Designing a minibinder for a bdelloid lipocalin/fatty-acid binding domain protein

The target is a lipocalin/cytosolic fatty-acid binding domain-containing protein from Bdelloidea.

Target sequence: MTHNNSIEALFGTWDYVDGDNMDEYLKELGIGMMGRMMAKQVKSRLIITETDDKSALRTETTFKTTVLEFTPGVECNETTADRREFKGIIQFDDGKWIQTMHDKNGKLSMITRWIDEKYQKQIILECGTAEVHRLYRRVQ

Starting binder sequence: GSYRFTVTDDDEAIQRFIRSILPLFLRELGIDFEEFRFTDDYDPLLRQAMREYPKVSRFFSRHLF

No measurements stand behind the structures or binding outcomes below; all are computed predictions.

Variant 1. The starting binder, our first template, receives L24D and E52F. L24, in its first helix, touches target Q41; E52, in its third, hydrogen-bonds to the backbone of target G32 and touches G35 and M38. Given these substitutions, the model expects greatly diminished binding. No reliable pose emerges. Phenylalanine cannot make the glutamate's hydrogen bond, which may matter, but either change could be responsible.

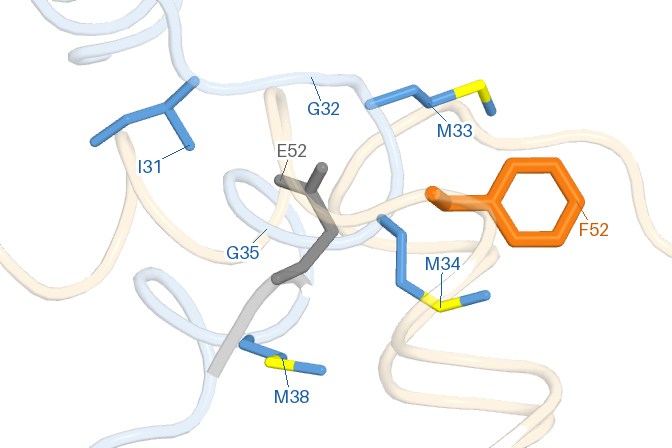
E52F overlaid on the template's pose near target G32, G35 and M38, with the old side chain gray, the new one orange and target residues blue. Throughout, dashed lines are the polar contacts of just the one model drawn; only those that persist from model to model count as bonds in the text.

Variant 2. E52A and V56M both alter the third helix, where E52 bonds to target G32 and V56 sits against target G35, M38 and A39. Due to this pair, the predicted interaction is severely undermined, and the binder cannot be placed with confidence. Alanine gives up the hydrogen bond, and methionine may be too long for a spot so close to the target's helix.

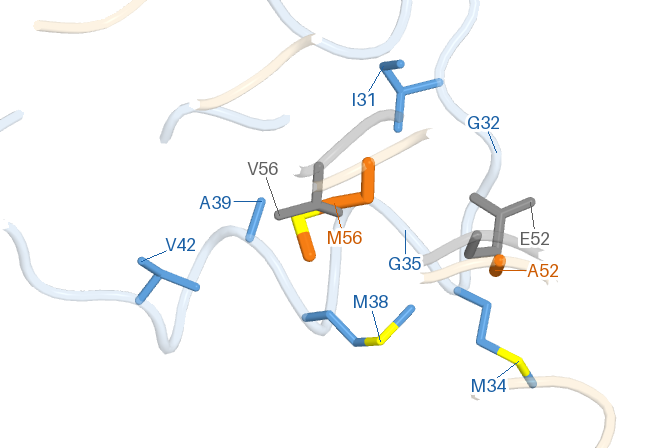
V56M and E52A near target G32, G35, M38 and A39.

Variant 3. F17R and E28Q change first-helix residues that touch target M38, Q41, V42 and F63, and target M33 and M37, respectively. F59M changes a third-helix ring lying against target M22, Y25, L26 and L29, and L64F a tail residue against target L125 and R134. The variant is predicted to be affinity-lowering. R17 and Q28 find hydrogen bonds and F64 reaches target M22, but M59 keeps only L26, and binder T6 loses its backbone pairing with target V67. The new bonds probably cannot repay the lost packing and pairing.

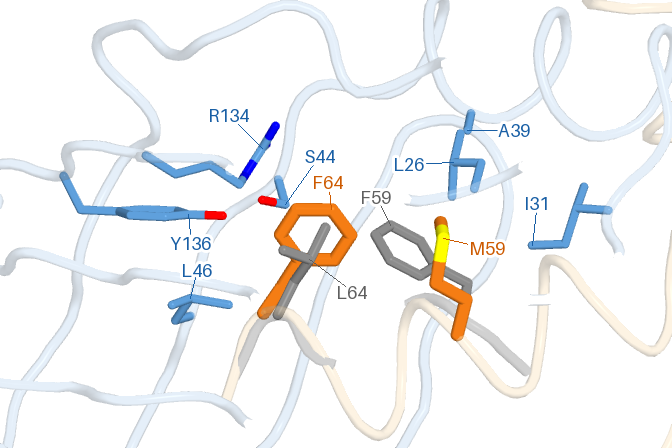
L64F and F59M with target L26, A39, R134 and Y136.

Variant 4. L64G removes the tail side chain that rests on target L125 and R134. The way I read the prediction, this is a large loss for binding. No trustworthy pose remains. Glycine offers no side-chain packing and frees the backbone, so it plausibly loosens the whole tail.

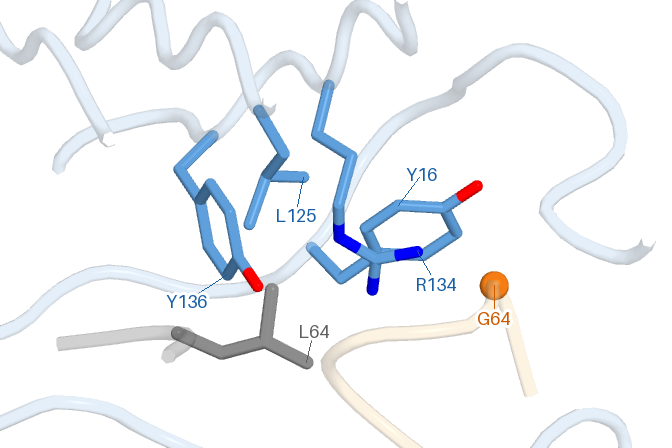
L64G overlaid on the template's pose beside target L125 and R134.

Variant 5. V56Y replaces the third-helix valine against target G35, M38 and A39. F65M replaces the terminal ring, which lies among target L57, L68, F70, I90, Q99 and R113. Together they leave a much weaker binder in the model, with no dependable pose. Crowding by the tyrosine is a reasonable suspect, though its effect cannot be separated from the methionine's.

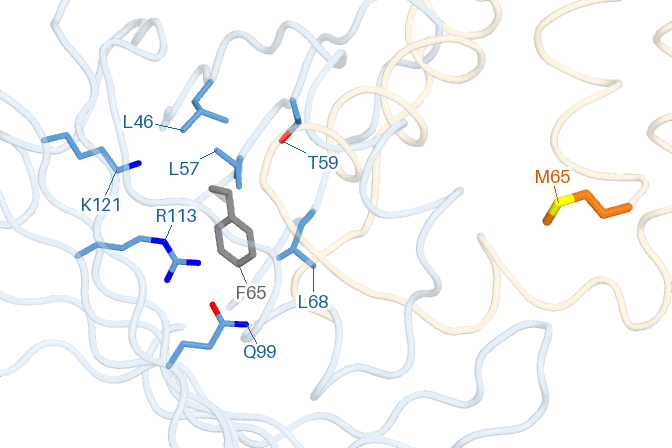
F65M overlaid on the template's pose among target L57, L68, Q99 and R113.

Variant 6. A13V and F17V sit a turn apart in the first helix. Both old residues touch target F63, and F17 also covers M38, Q41 and V42. Given two valines, the model expects far poorer binding and settles on no pose. Valine branches close to the backbone and suits helices poorly; at position 17 it may also be too short.

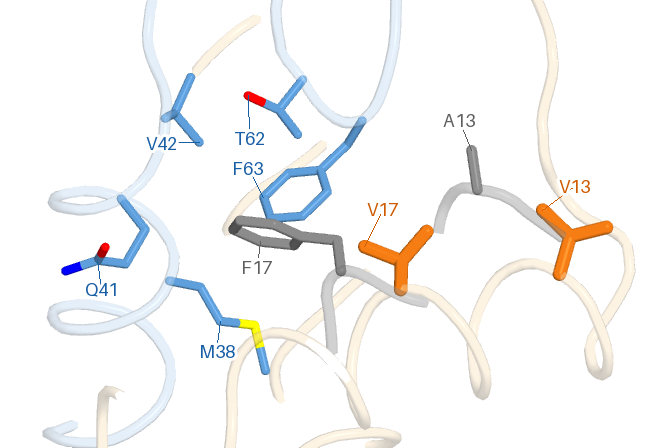
F17V and A13V near target M38, Q41, V42 and F63.

Variant 7. This combines D10N, R58A, H63F and F65L. Binder D10, in a loop, grazes target F63. In the third helix, R58 forms a salt bridge with target D82 but lies near positively charged R84, and H63 touches target M101 and I111. Terminal F65 occupies the site around target L57 and L68. Due to these substitutions, the predicted interaction is reinforced, and this becomes the template. N10 pairs its backbone with target F63, while A58 makes almost no contact. Binder F63 adds target L29 and S109 and a backbone bond to R113, and L65 moves to target L125 and R134. Better nonpolar packing and relief of charge repulsion could both contribute, but no substitution is isolated.

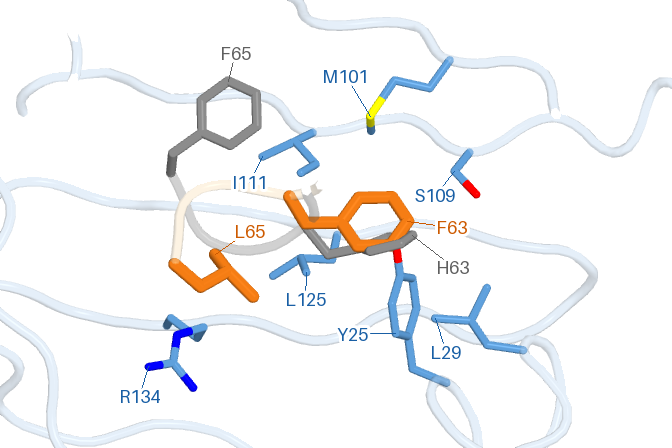
F65L and H63F, with the old binder overlaid on the new pose, among target L29, M101, I111, L125 and R134.

Variant 8. R4Y changes a strand residue that meets target E69 through both backbone pairing and a salt bridge. N10F changes the loop residue paired with target F63. The variant is predicted to be strongly affinity-lowering, and its placement is uncertain. Tyrosine forfeits the salt bridge, and phenylalanine may disfavor the loop shape that asparagine allows.

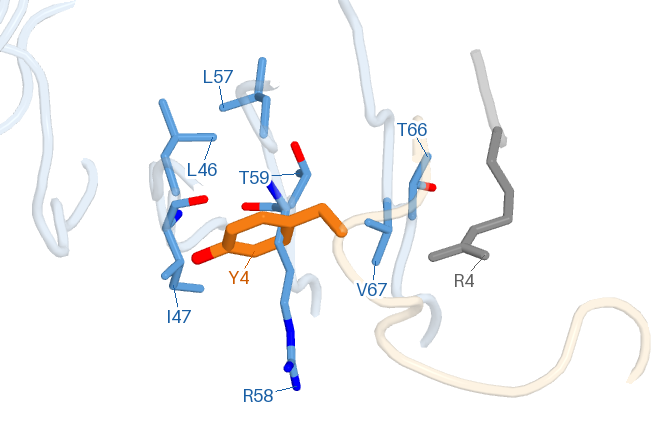
R4Y overlaid on the template's pose, with target L57, R58, T66 and V67.

Variant 9. Y3F, R4E and V7S alter the N-terminal loop and strand, and R62V the third helix. Y3 touches target L68, F70, V74 and C76 and hydrogen-bonds to the V74 backbone. R4 pairs with target E69, V7 touches K64, and R62 meets T80 and F86. As I read the model, the set is a major loss for binding. It yields no credible pose. Likely contributors are the missing tyrosine hydroxyl and the negative charge now facing E69.

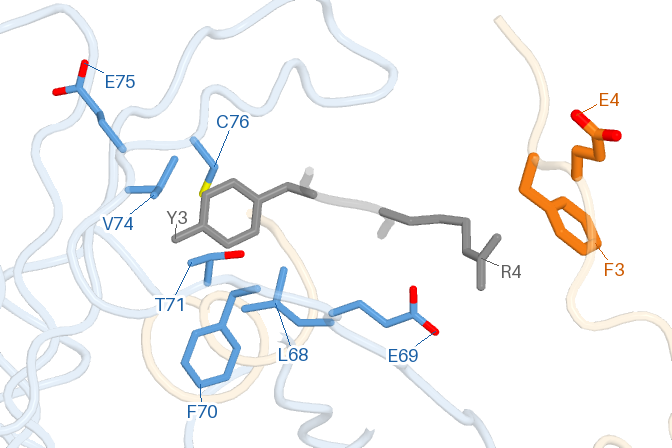
Y3F and R4E overlaid on the template's pose near target E69, F70, V74 and C76.

Variant 10. F17L and I21T both lie in the first helix. F17 touches target M38, Q41, V42 and F63, and I21 touches M38 and Q41. The pair leaves a stronger predicted binder, which becomes the template. L17 keeps the ring's partners. T21 hydrogen-bonds to target Q41 and touches M34, M37 and M38, while binder S20 also bonds to Q41 and binder L22 reaches M34. Smaller side chains may let the helix settle closer, with threonine offering a hydroxyl to the glutamine and a methyl to the methionines.

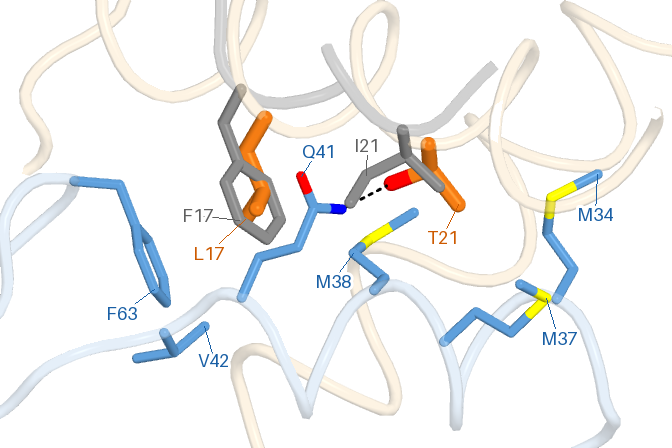
F17L and I21T against target M34, M37, M38, Q41 and F63.

Variant 11. S61D changes a third-helix serine that hydrogen-bonds to target K64 and T66. Given this substitution alone, the model expects sharply diminished binding, with no reliable pose. Aspartate might seem a good partner for lysine, but it is larger, costly to bury and unable to donate serine's hydrogen bond, any of which could outweigh the attraction.

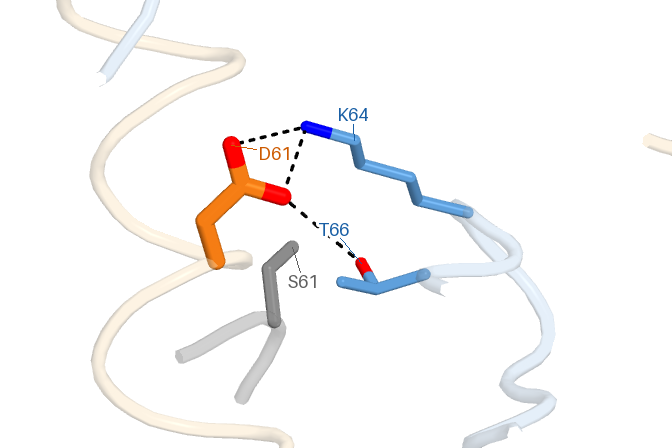
S61D beside target K64 and T66.

Variant 12. L64N changes the tail leucine, which in this template touches target L57 and L68 and bonds through its backbone to T59. Due to this substitution, the predicted interaction is strengthened, and the variant becomes the template. N64 keeps only L57, while binder V7 regains target K64 and T66 and a few other contacts lapse. These shifts do not clearly explain the gain. Glycine fared badly here in an earlier template, so some side chain may be needed, though evidently not a nonpolar one.

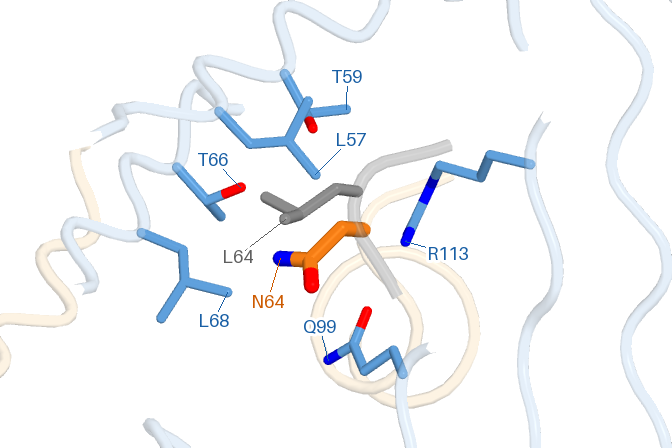
L64N among target L57, T59, L68 and Q99.

Variant 13. Y3M replaces the loop tyrosine against target F70, T71, V74 and C76. In the first helix, A13V changes a residue skimming target T62 and F63, L22Q one touching M34, and E28V one touching M33 and M37. The variant is predicted to be severely affinity-lowering, and no convincing pose is found. As in variant 9, the tyrosine's bond to the V74 backbone cannot form, but the three helix changes may matter as much.

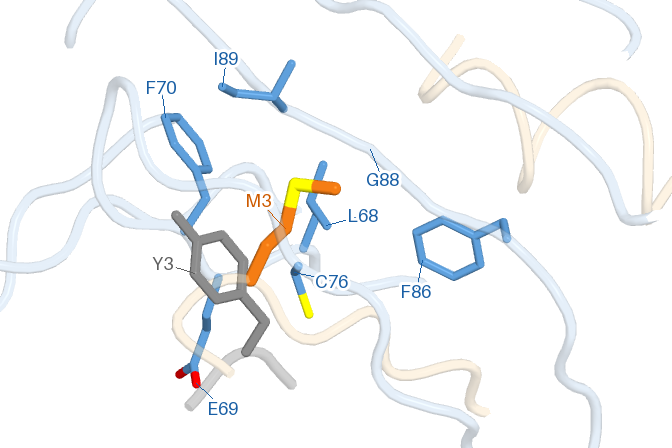
Y3M near target L68, E69, F70 and C76.

Variant 14. F60H changes a third-helix ring nestled against target A39, V42 and F63. To my eye, the prediction shows a large loss for binding. H60 keeps A39 and V42 but loses target F63, and binder S2, V7 and T21 each give up a contact, despite gains at N10 and A13. A smaller, polar ring probably suits this nonpolar patch poorly.

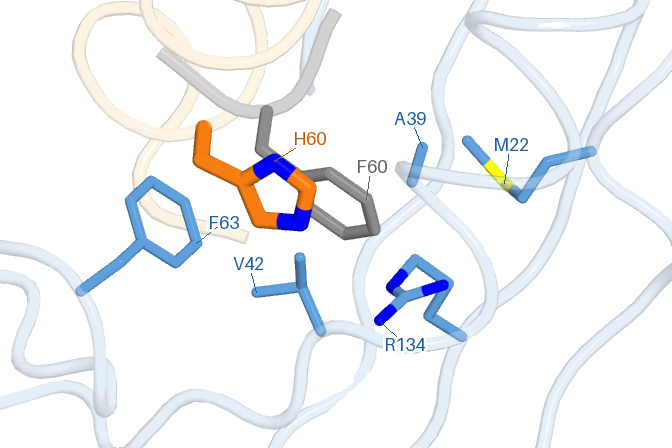
F60H against target A39, V42 and F63.

Variant 15. I14M changes a first-helix residue resting on target F63. It leaves a roughly equally good binder in the model, and the template keeps isoleucine. M14 only brushes that ring, while binder N64 gains a hydrogen bond to target Q99. Either the contact is minor or the two effects offset each other.

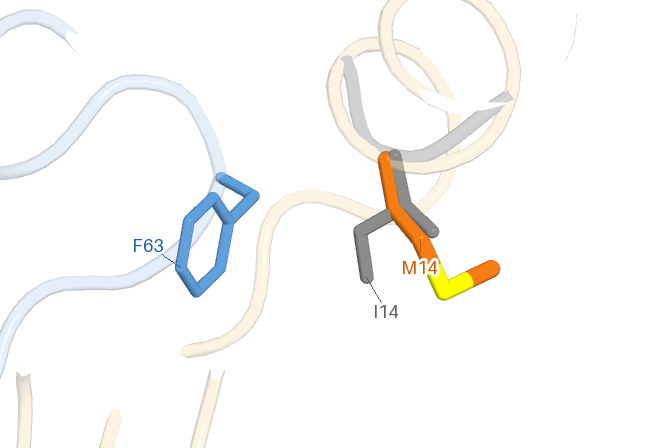
I14M beside target F63.

Variant 16. This combines F25W, E52D, R62K and L65I. First-helix F25 covers target M33, M34 and M37. In the third helix, E52 bonds to target G32 and R62 lies loosely near R84 and M101. Terminal L65 bonds through its backbone to target S44, R134 and Y136. Given these conservative changes, the model expects greatly diminished binding. I65 keeps its bonds and K62 gains packing on target F86 and M101. However, W25 loses M34, the shorter D52 bonds to G35 instead of G32, and binder T21 loses its bond to Q41. The fit along the target's helix seems the likelier problem.

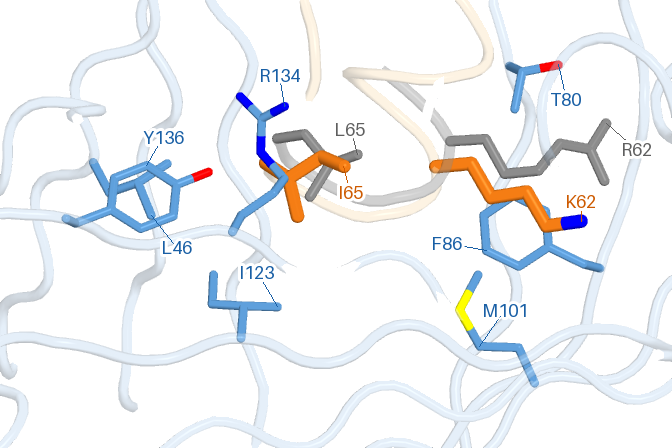
L65I and R62K with target F86, M101, I123, R134 and Y136.

Variant 17. S20E and F25Y alter the first helix, where S20 hydrogen-bonds to target Q41 and F25 covers target M33, M34 and M37. Due to this pair, the predicted interaction is badly undermined. Y25 retains the methionines, but E20 finds no lasting partner, and binder T21 loses both M34 and its bond to Q41. Losing the bonds to Q41 may explain the drop, though the tyrosine is not cleared.

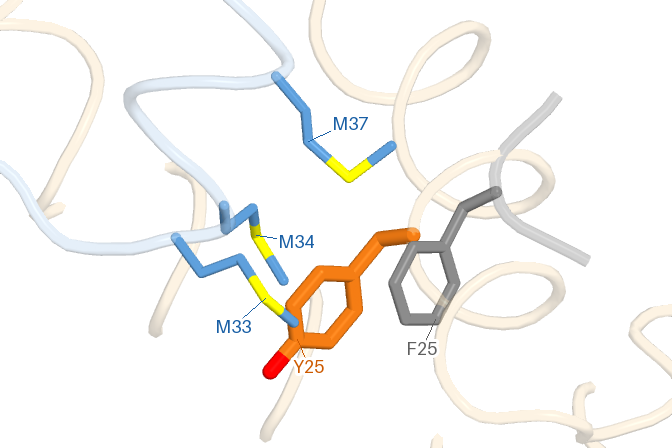
F25Y against target M33, M34 and M37.

Variant 18. F5L, F25V and Y53A shrink three aromatic residues. Strand residue F5 touches target T66, L68 and T80, first-helix F25 touches M33, M34 and M37, and third-helix Y53 touches M38 and F63. L65N changes the terminal residue bonded to target S44, R134 and Y136. The variant is predicted to be strongly affinity-lowering. V25 keeps its partners, but L5 retains only L68, A53 only M38, and N65 loses the terminal bonds. The cost probably accumulates across several sites.

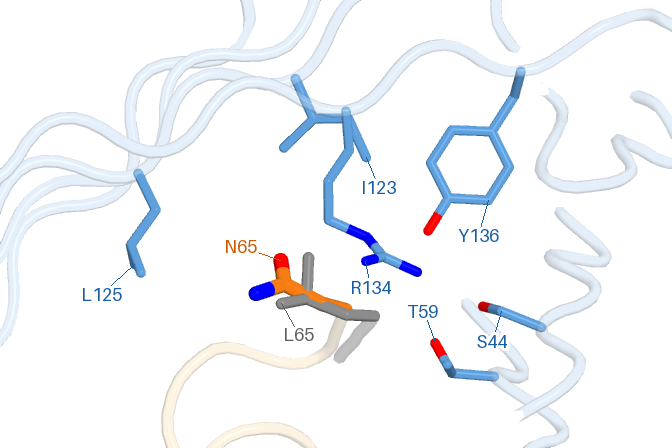
L65N with target S44, T59, R134 and Y136.

The best design overall is variant 12, which carries D10N, F17L, I21T, R58A, H63F, L64N and F65L. It is predicted to bind far better than the start, with a confidently modelled interface.

Final binder sequence: GSYRFTVTDNDEAIQRLIRSTLPLFLRELGIDFEEFRFTDDYDPLLRQAMREYPKVSAFFSRFNL

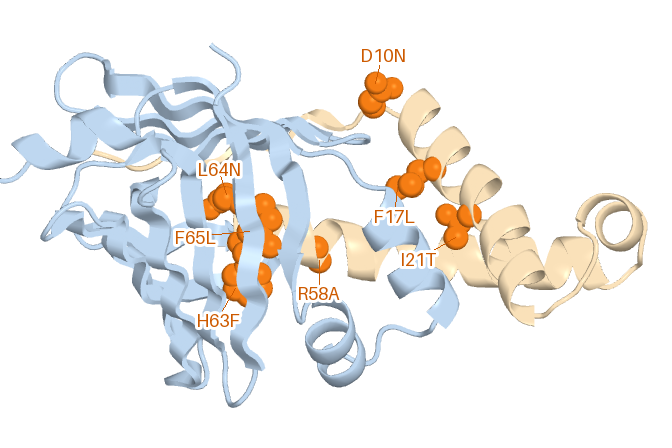
The final complex, with the target pale blue, the binder pale orange and side chains that differ from the start as orange spheres.

Against this target, the predictions favor a binder that engages three regions. First, binder R4, T6, T8 and N10 pair their backbones with target E69, V67, T65 and F63, flanked by aromatic Y3 and F5. Second, the target's methionine-rich helix takes nonpolar L17, F25 and V56, with small hydroxyl-bearing S20 and T21 facing target Q41 and a glutamate at 52 reaching the G32 backbone. Third, the binder's C-terminal stretch supplies phenylalanines at 59, 60 and 63 for nonpolar patches, a serine at 61, an asparagine at 64 and a terminal leucine whose backbone bonds to target S44, R134 and Y136. Position 14 tolerates methionine, and the arginine at 58 appears dispensable.

The clearest things to avoid, each tested alone, are histidine at 60, aspartate at 61 and, at least in the starting binder, glycine at 64. The predictions also disfavor larger residues at 56, valine at 13, and replacing Y3, R4, F25 or E52, but those changes always came with others, so their individual costs remain uncertain.